The target was a 2'-5' RNA ligase family protein from Micrococcales.

Target sequence: MGASESPLSRAVSVSPTILPGKSYLSLILEVPDDVQDAVMNWRRQHGAAEGYPPHITVFISELGEKPYVEANRFLREMRSELRGRGPAEIALSGTGTFRPISDVVYLALARGSDFLNHLHEQCRRIRNSASPFMFHPHMTIVQNERRQLLEAAFRAFDAFEAHFTVHRACAFLSDEEGWTHLGNISFD

Starting minibinder: MTKIIDLTGLGPEELVERIAEIVKETEWSPDLRVYVKLTTENGESLLMKVEPGMTKESLRVYFIEYFQ

Predicted structure:
Amino acid sequence: MGASESPLSRAVSVSPTILPGKSYLSLILEVPDDVQDAVMNWRRQHGAAEGYPPHITVFISELGEKPYVEANRFLREMRSELRGRGPAEIALSGTGTFRPISDVVYLALARGSDFLNHLHEQCRRIRNSASPFMFHPHMTIVQNERRQLLEAAFRAFDAFEAHFTVHRACAFLSDEEGWTHLGNISFD
Amino acid sequence: MTKIIDLTGLGPEELVERIAEIVKETEWSPDLRVYVKLTTENGESLLMKVEPGMTKESLRVYFIEYFQ
Repeated sequence: MGASESPLSRAVSVSPTILPGKSYLSLILEVPDDVQDAVMNWRRQHGAAEGYPPHITVFISELGEKPYVEANRFLREMRSELRGRGPAEIALSGTGTFRPISDVVYLALARGSDFLNHLHEQCRRIRNSASPFMFHPHMTIVQNERRQLLEAAFRAFDAFEAHFTVHRACAFLSDEEGWTHLGNISFD
Repeated sequence: MTKIIDLTGLGPEELVERIAEIVKETEWSPDLRVYVKLTTENGESLLMKVEPGMTKESLRVYFIEYFQ
């Protein structure tokens, strides 16, 4: 399955604040179909932007002049680091928001934050992070919406819970054209 | 030497302006580390490292783009 290996690899339009000509390496964890469906159905029912399928971001890094060369090197190094690590357990429970700092409502991690923090730090040993923030693992429900819609999402998912196992991380190149799937890093 | 500056209650545009002022007014040295502490509506604190090269443009990207 080439450029369209999964619904998670679907290209998505860039934010209006992303500078032209820049590209990024994004490393994410997938969430199960039922979790994705719950969020996507809610977004659709409420007229929110559909955006990327729900996921948990591990790491974002700005790519330079040879983005595919840089990204493939990162993937090779991370595959070597993570071979045999084994699967990790994730639990999502409870809503949070980054308001007023950023217009985001998310599901918090009740389990798996230590794993994600460690994985994030492994990435930082290989490449500089694009973010100046201390890493905060989460799964975005909605973003860049009016306050009333953010508050509605916060309440709608307050009692939502999911527990699942992750076996891999997925890497994407993101730019003005959207997200292009670059490959996966198995934990097996 | 670590400085932590609390900017609780500010929205993205105000944060961009305030942090840009902090960058401009700070007497930078190799041993100085500057952070801003940002608090969300649900009471959670986020810590952001402030770098001497930050501009209003780069700060807008961080506050609008990278909270995905």

All structures and binding outcomes here were computed rather than measured.

## Design 1

We began with E57W, Y62L and Y66W in the binder's second helix, and predicted affinity decreased, so the starting design stayed our baseline. Y62 had rested against target P132, while E57 only grazed target L19 and Y66 had no regular partner. The variant could not be placed reliably, leaving the cause open.

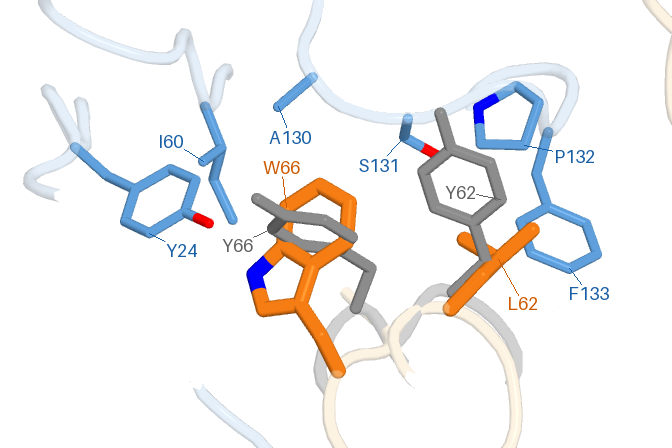
Y66W and Y62L overlaid on the earlier pose near target P132 and F133, with old side chains gray, new ones orange and target residues blue. Each close-up shows one of several predicted models, with close polar atoms joined by dashes; the discussion ignores those that don't recur across predictions.

## Design 2

In the same helix, E57F, I64Y and E65Y were expected to hurt badly. E65 had leaned on target T17, and the other two made only glancing contact. No dependable binding geometry emerged; perhaps three added aromatic rings were too bulky here.

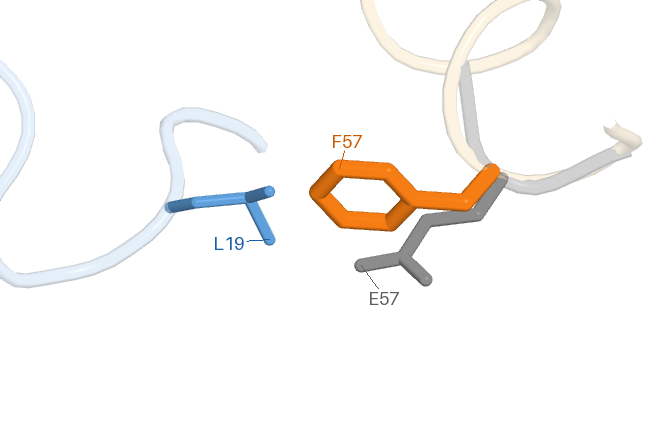
E57F beside target L19, overlaid on the earlier pose.

## Design 3

With T39E in strand 2 and L46I in strand 3, predicted affinity increased, giving a new baseline. Isoleucine kept leucine's hydrophobic contacts with target F98 and I101 but lost H136, and position 39 remained peripheral. Elsewhere, binder N42 gained a hydrogen bond to the target's T97 backbone, and binder Y62 reached target F133, so the benefit may have been indirect.

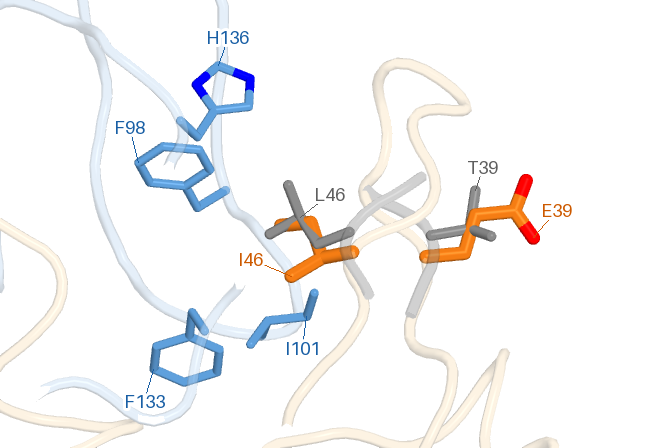
L46I and T39E with target F98, I101, F133 and H136.

## Design 4

The design carrying P12Q, L38M and N42S was predicted to bind better and became the baseline. In helix 1, Q12 traded proline's contact with target P100 for a hydrogen bond to the I101 backbone, something proline cannot donate. M38 still lay against target I101. In the loop, S42 preserved the contacts with target G96 and T97 and added F154. Any of the three could have contributed.

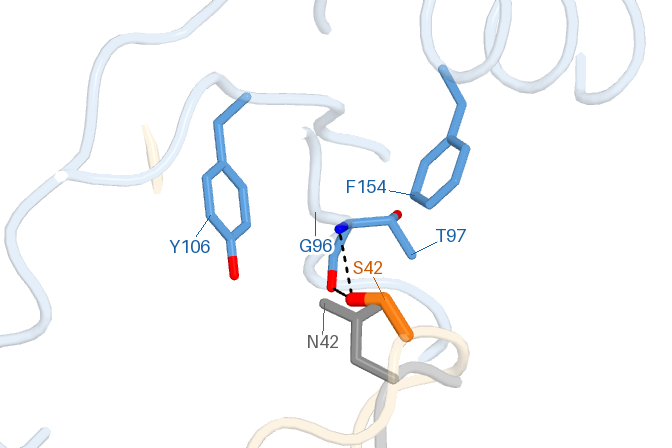
N42S among target G96, T97, Y106 and F154.

## Design 5

Next came F63L and Q68K, and predicted affinity decreased sharply. From helix 2, F63 had pressed against target I101 and F133, while the terminal Q68 touched target Q143. Leucine may fill that hydrophobic patch less well than a ring, but the complex was too uncertain to show this, and the lysine could also be responsible.

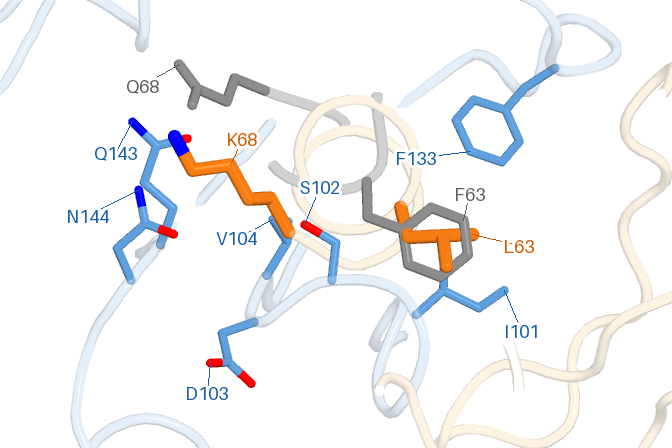
Q68K and F63L overlaid on the earlier pose near target I101, F133 and Q143.

## Design 6

E44T and Q68T were expected to help, and both were carried forward. On strand 3, the shorter threonine largely withdrew from target H136. Position 68 exchanged its contact with target Q143 for a hydrogen bond from its own backbone to target H138. Binder E65 also gained target I60 and a hydrogen bond to the E62 backbone. These gains may have outweighed the lost backbone bond between binder L47 and target M134.

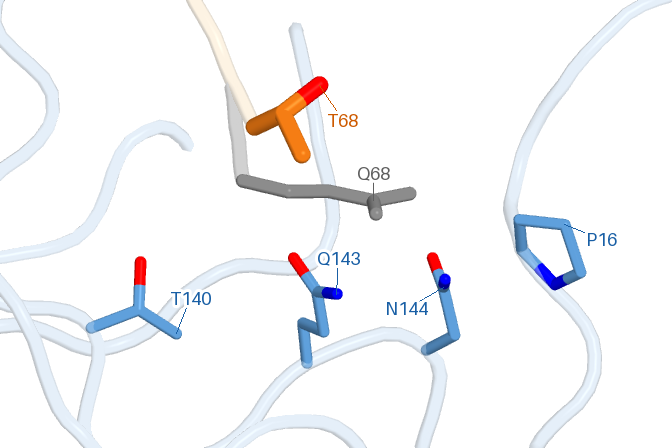
Q68T with target P16, T140, Q143 and N144.

## Design 7

T44E and Y66N left predicted affinity essentially unchanged, and the baseline stood. The restored E44 hydrogen-bonded to target Y106. Y66 had by now settled against target H120, F133 and F135, with hydrogen bonds to H120 and S131; asparagine kept F135 and bonded to the H136 backbone instead. Gains and losses may have cancelled.

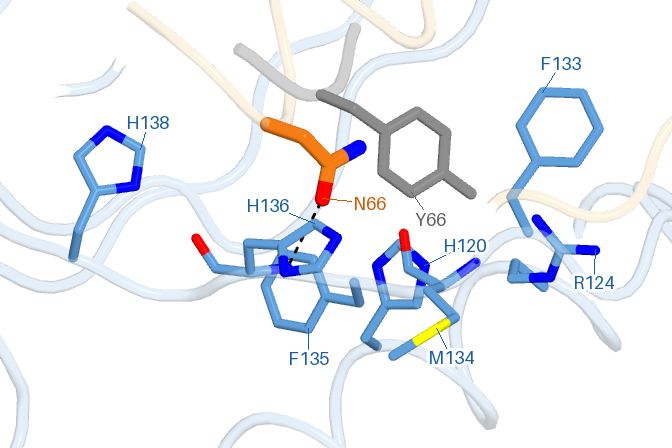
Y66N near target H120, F133, F135 and H136.

## Design 8

When Y66N came with E39V and T68Q, predicted affinity increased, and this became the baseline. Position 39 still only brushed target P100, and N66 retained just target F133 from tyrosine's partners. The longer Q68 hydrogen-bonded to the target's T17 backbone and lay against I60, while its own backbone bonded to H138 and T140. That polar network is a plausible explanation, although glutamine was not tested alone.

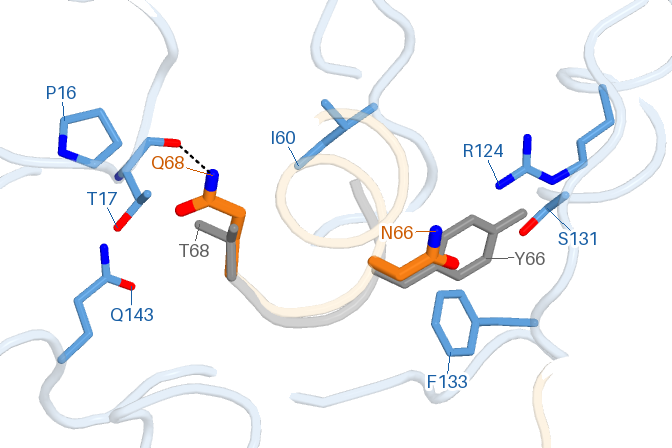
Y66N and T68Q with target T17, I60 and F133.

## Design 9

The pair E41Q and Y62W was predicted to bind far worse. Loop residue E41 had formed salt bridges with target R99 and R147, which neutral glutamine cannot do. Tryptophan might also have crowded target P132, where Y62 sat. Without a trustworthy model of the complex, both remain inferences.

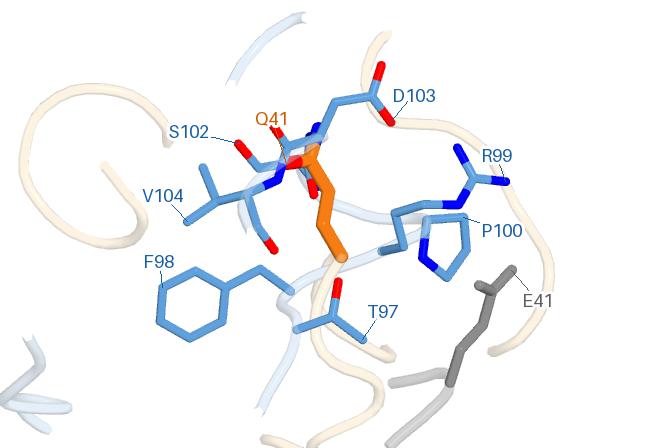
E41Q overlaid on the earlier pose near target F98, R99 and P100.

## Design 10

E41L, E57W and F67D brought a large decrease in predicted affinity. They removed the charges behind E41's salt bridges and the one E57 now made with target K22. They also put a carboxylate where F67 had nestled among target F98, I101 and F133, probably a costly place for a charge. The variant's placement was unresolved.

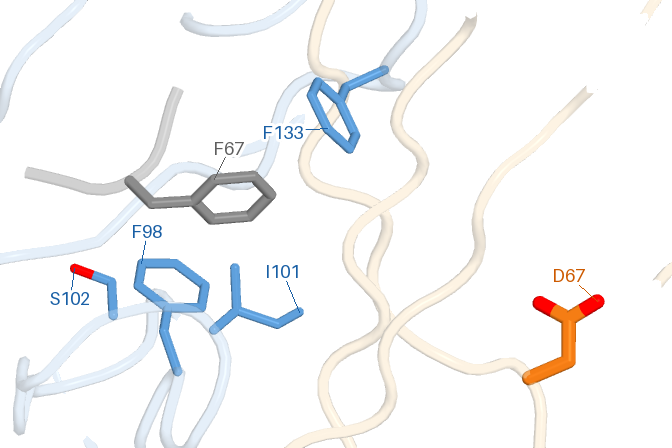
F67D overlaid on the earlier pose among target F98, I101, S102 and F133.

## Design 11

Together, Y62I, E65N and Q68N were expected to hurt greatly. I62 kept target P132 and added F133. However, N65 held only target I60, losing S61 and the bond to the E62 backbone, and N68 lost glutamine's hydrogen bonds. Asparagine may simply be too short at these positions.

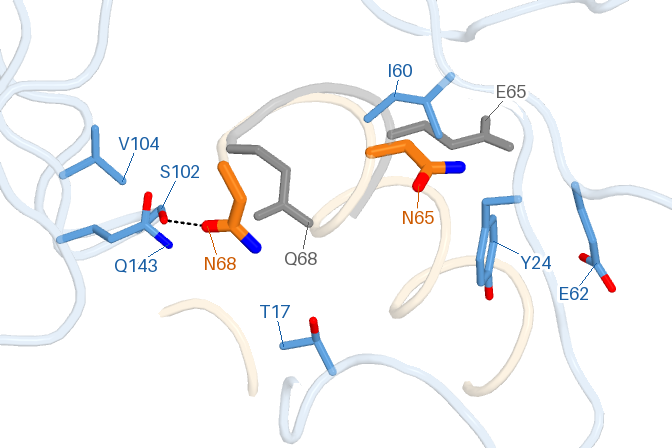
Q68N and E65N with target T17, I60, E62 and Q143.

## Design 12

With I64G, N66F and Q68R, the design was predicted to bind much worse. I64 had fitted against target T17, I18, L19 and Y24; glycine kept none of these and also tends to destabilize helices. F66 only skimmed target F133, and R68 found no lasting partner. The binder shifted, losing its salt bridges to target R147 and K22.

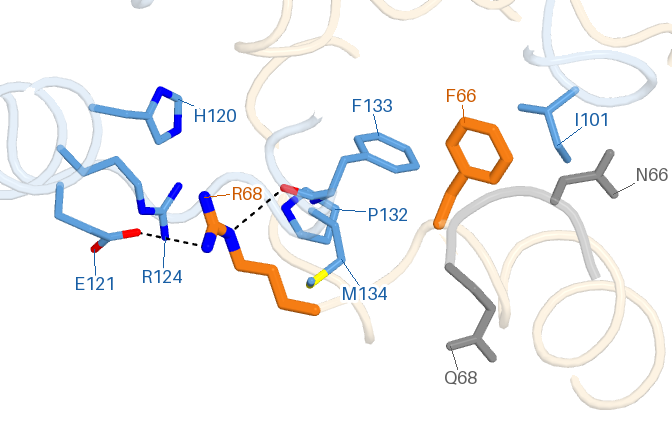
Q68R and N66F with target H120, R124 and F133, the old binder overlaid on the new pose.

## Design 13

Predicted affinity decreased steeply with Q12D and M48Y. Aspartate cannot donate the hydrogen bond Q12 made to the target's I101 backbone, and a rigid tyrosine may not fit where flexible M48, on strand 3, met target P132 and F133. No reliable structure was available to check either idea.

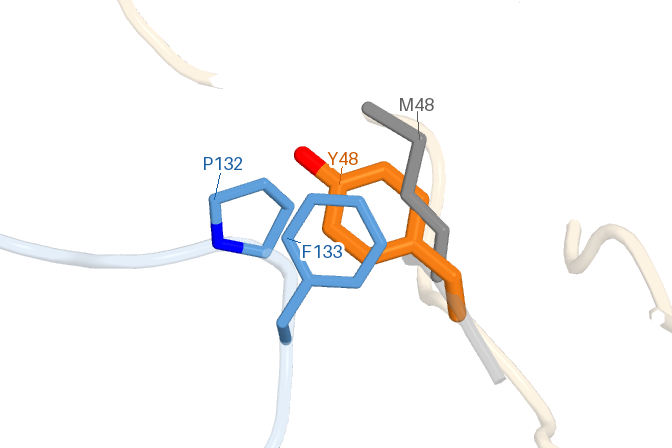
M48Y overlaid on the earlier pose beside target P132 and F133.

## Design 14

The substitutions G9Q and N66D were expected to hurt considerably. Loop position 9 lost its faint touch on target P100, and D66 lost target F133, perhaps because a charge suits that aromatic neighbor poorly. Binder L47 regained target M134, but helix 2 lost its contacts with target K22 and L19.

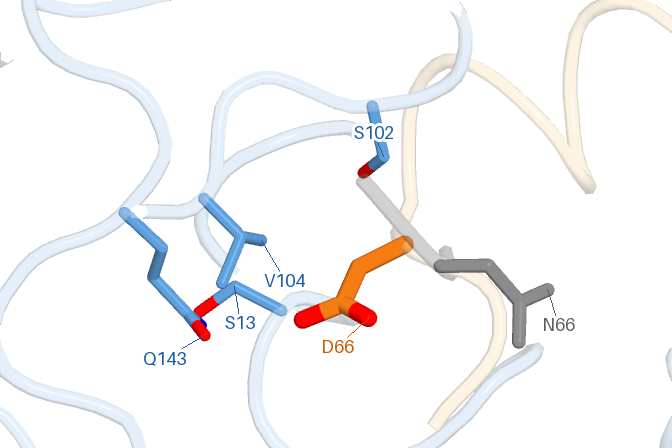
N66D with target S102, V104 and Q143, the old binder overlaid on the new pose.

## Design 15

For L10W, I46E and K49V, predicted binding was far worse. I46 had sat against target I101, F133 and H136, a largely nonpolar site unlikely to welcome glutamate. L10 had been marginal, and K49 had bonded backbone to backbone with target P132. The new arrangement was uncertain, so the effects could not be separated.

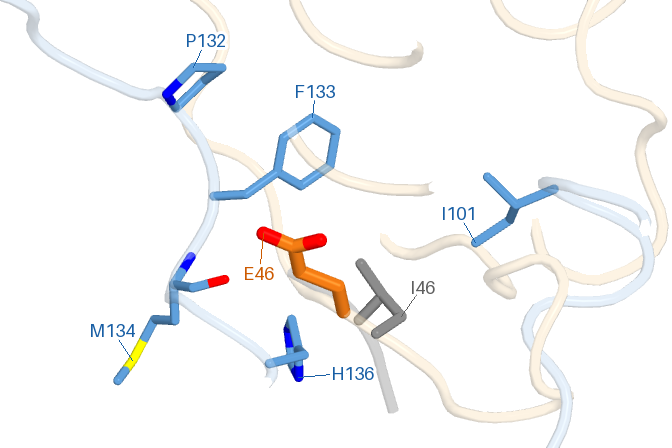
I46E overlaid on the earlier pose near target I101, F133 and H136.

## Design 16

I46M with Q68D greatly decreased predicted affinity. Methionine is hydrophobic but lacks the branching that suits isoleucine to a strand, and aspartate lacks both the reach and the donor group glutamine offered the target's T17 backbone. Either might matter, as the complex could not be modelled with confidence.

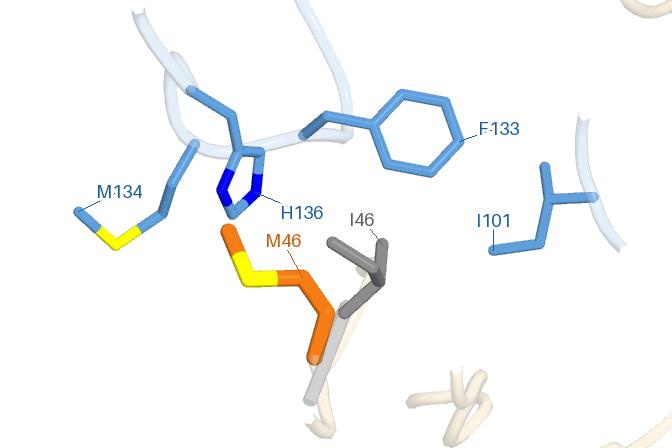
I46M overlaid on the earlier pose near target I101, F133, M134 and H136.

## Design 17

The combination G9I, E65Q and Q68Y was predicted to bind worse. I9 made firmer contact with target P100, and Q65 left target I60, S61 and E62 to hydrogen-bond with T17 and Y24. Y68 lost glutamine's hydrogen bonds, and binder E57 lost its salt bridge to target K22. The new contacts apparently did not compensate.

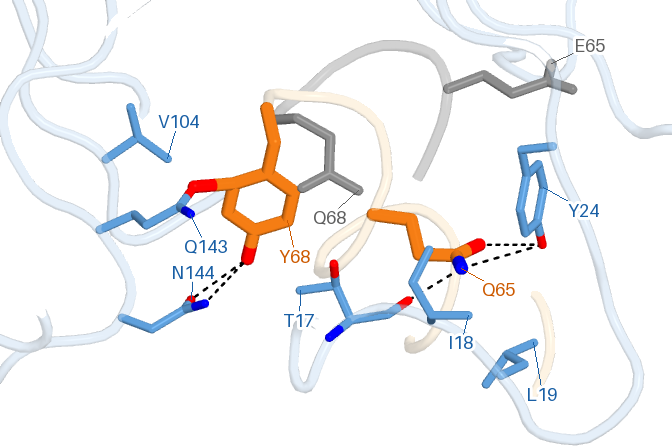
Q68Y and E65Q with target T17, Y24 and Q143.

## What the predictions favor

Design 8 was the best overall and was predicted to bind far better than the start. It carried P12Q, L38M, T39V, N42S, E44T, L46I and Y66N.

Final sequence: MTKIIDLTGLGQEELVERIAEIVKETEWSPDLRVYVKMVTESGTSILMKVEPGMTKESLRVYFIENFQ

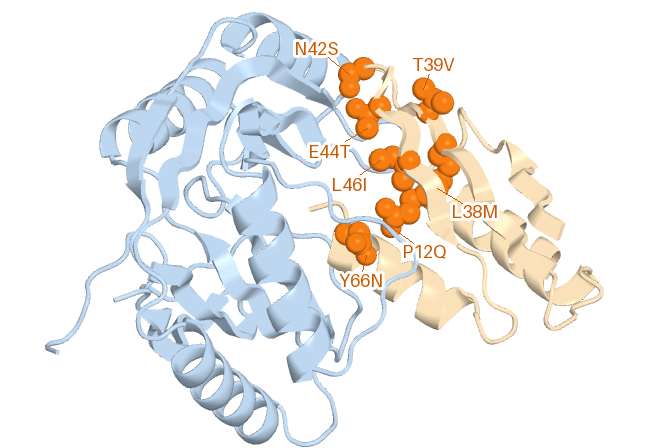
The final complex, with the target pale blue, the binder pale orange and side chains that differ from the start as orange spheres.

The predictions favored a hydrophobic center, with binder L15, M38, I46, M48, Y62, F63 and F67 covering target F98, I101, P132 and F133, and with I64 against the patch around target L19. Around it they favored an acid at 41 facing target R99 and R147, a hydrogen-bond donor at 12, and small polar residues at 40 and 42 beside target T97. Long polar side chains, E65 and Q68, reached the target's backbone at E62 and T17.

Because substitutions always came in groups, the cautions are inferences. The predictions argued against acids at 46, 66 or 67, removing the charge at 41, shortening 65 and 68 to asparagine, and putting glycine or extra aromatic bulk into helix 2.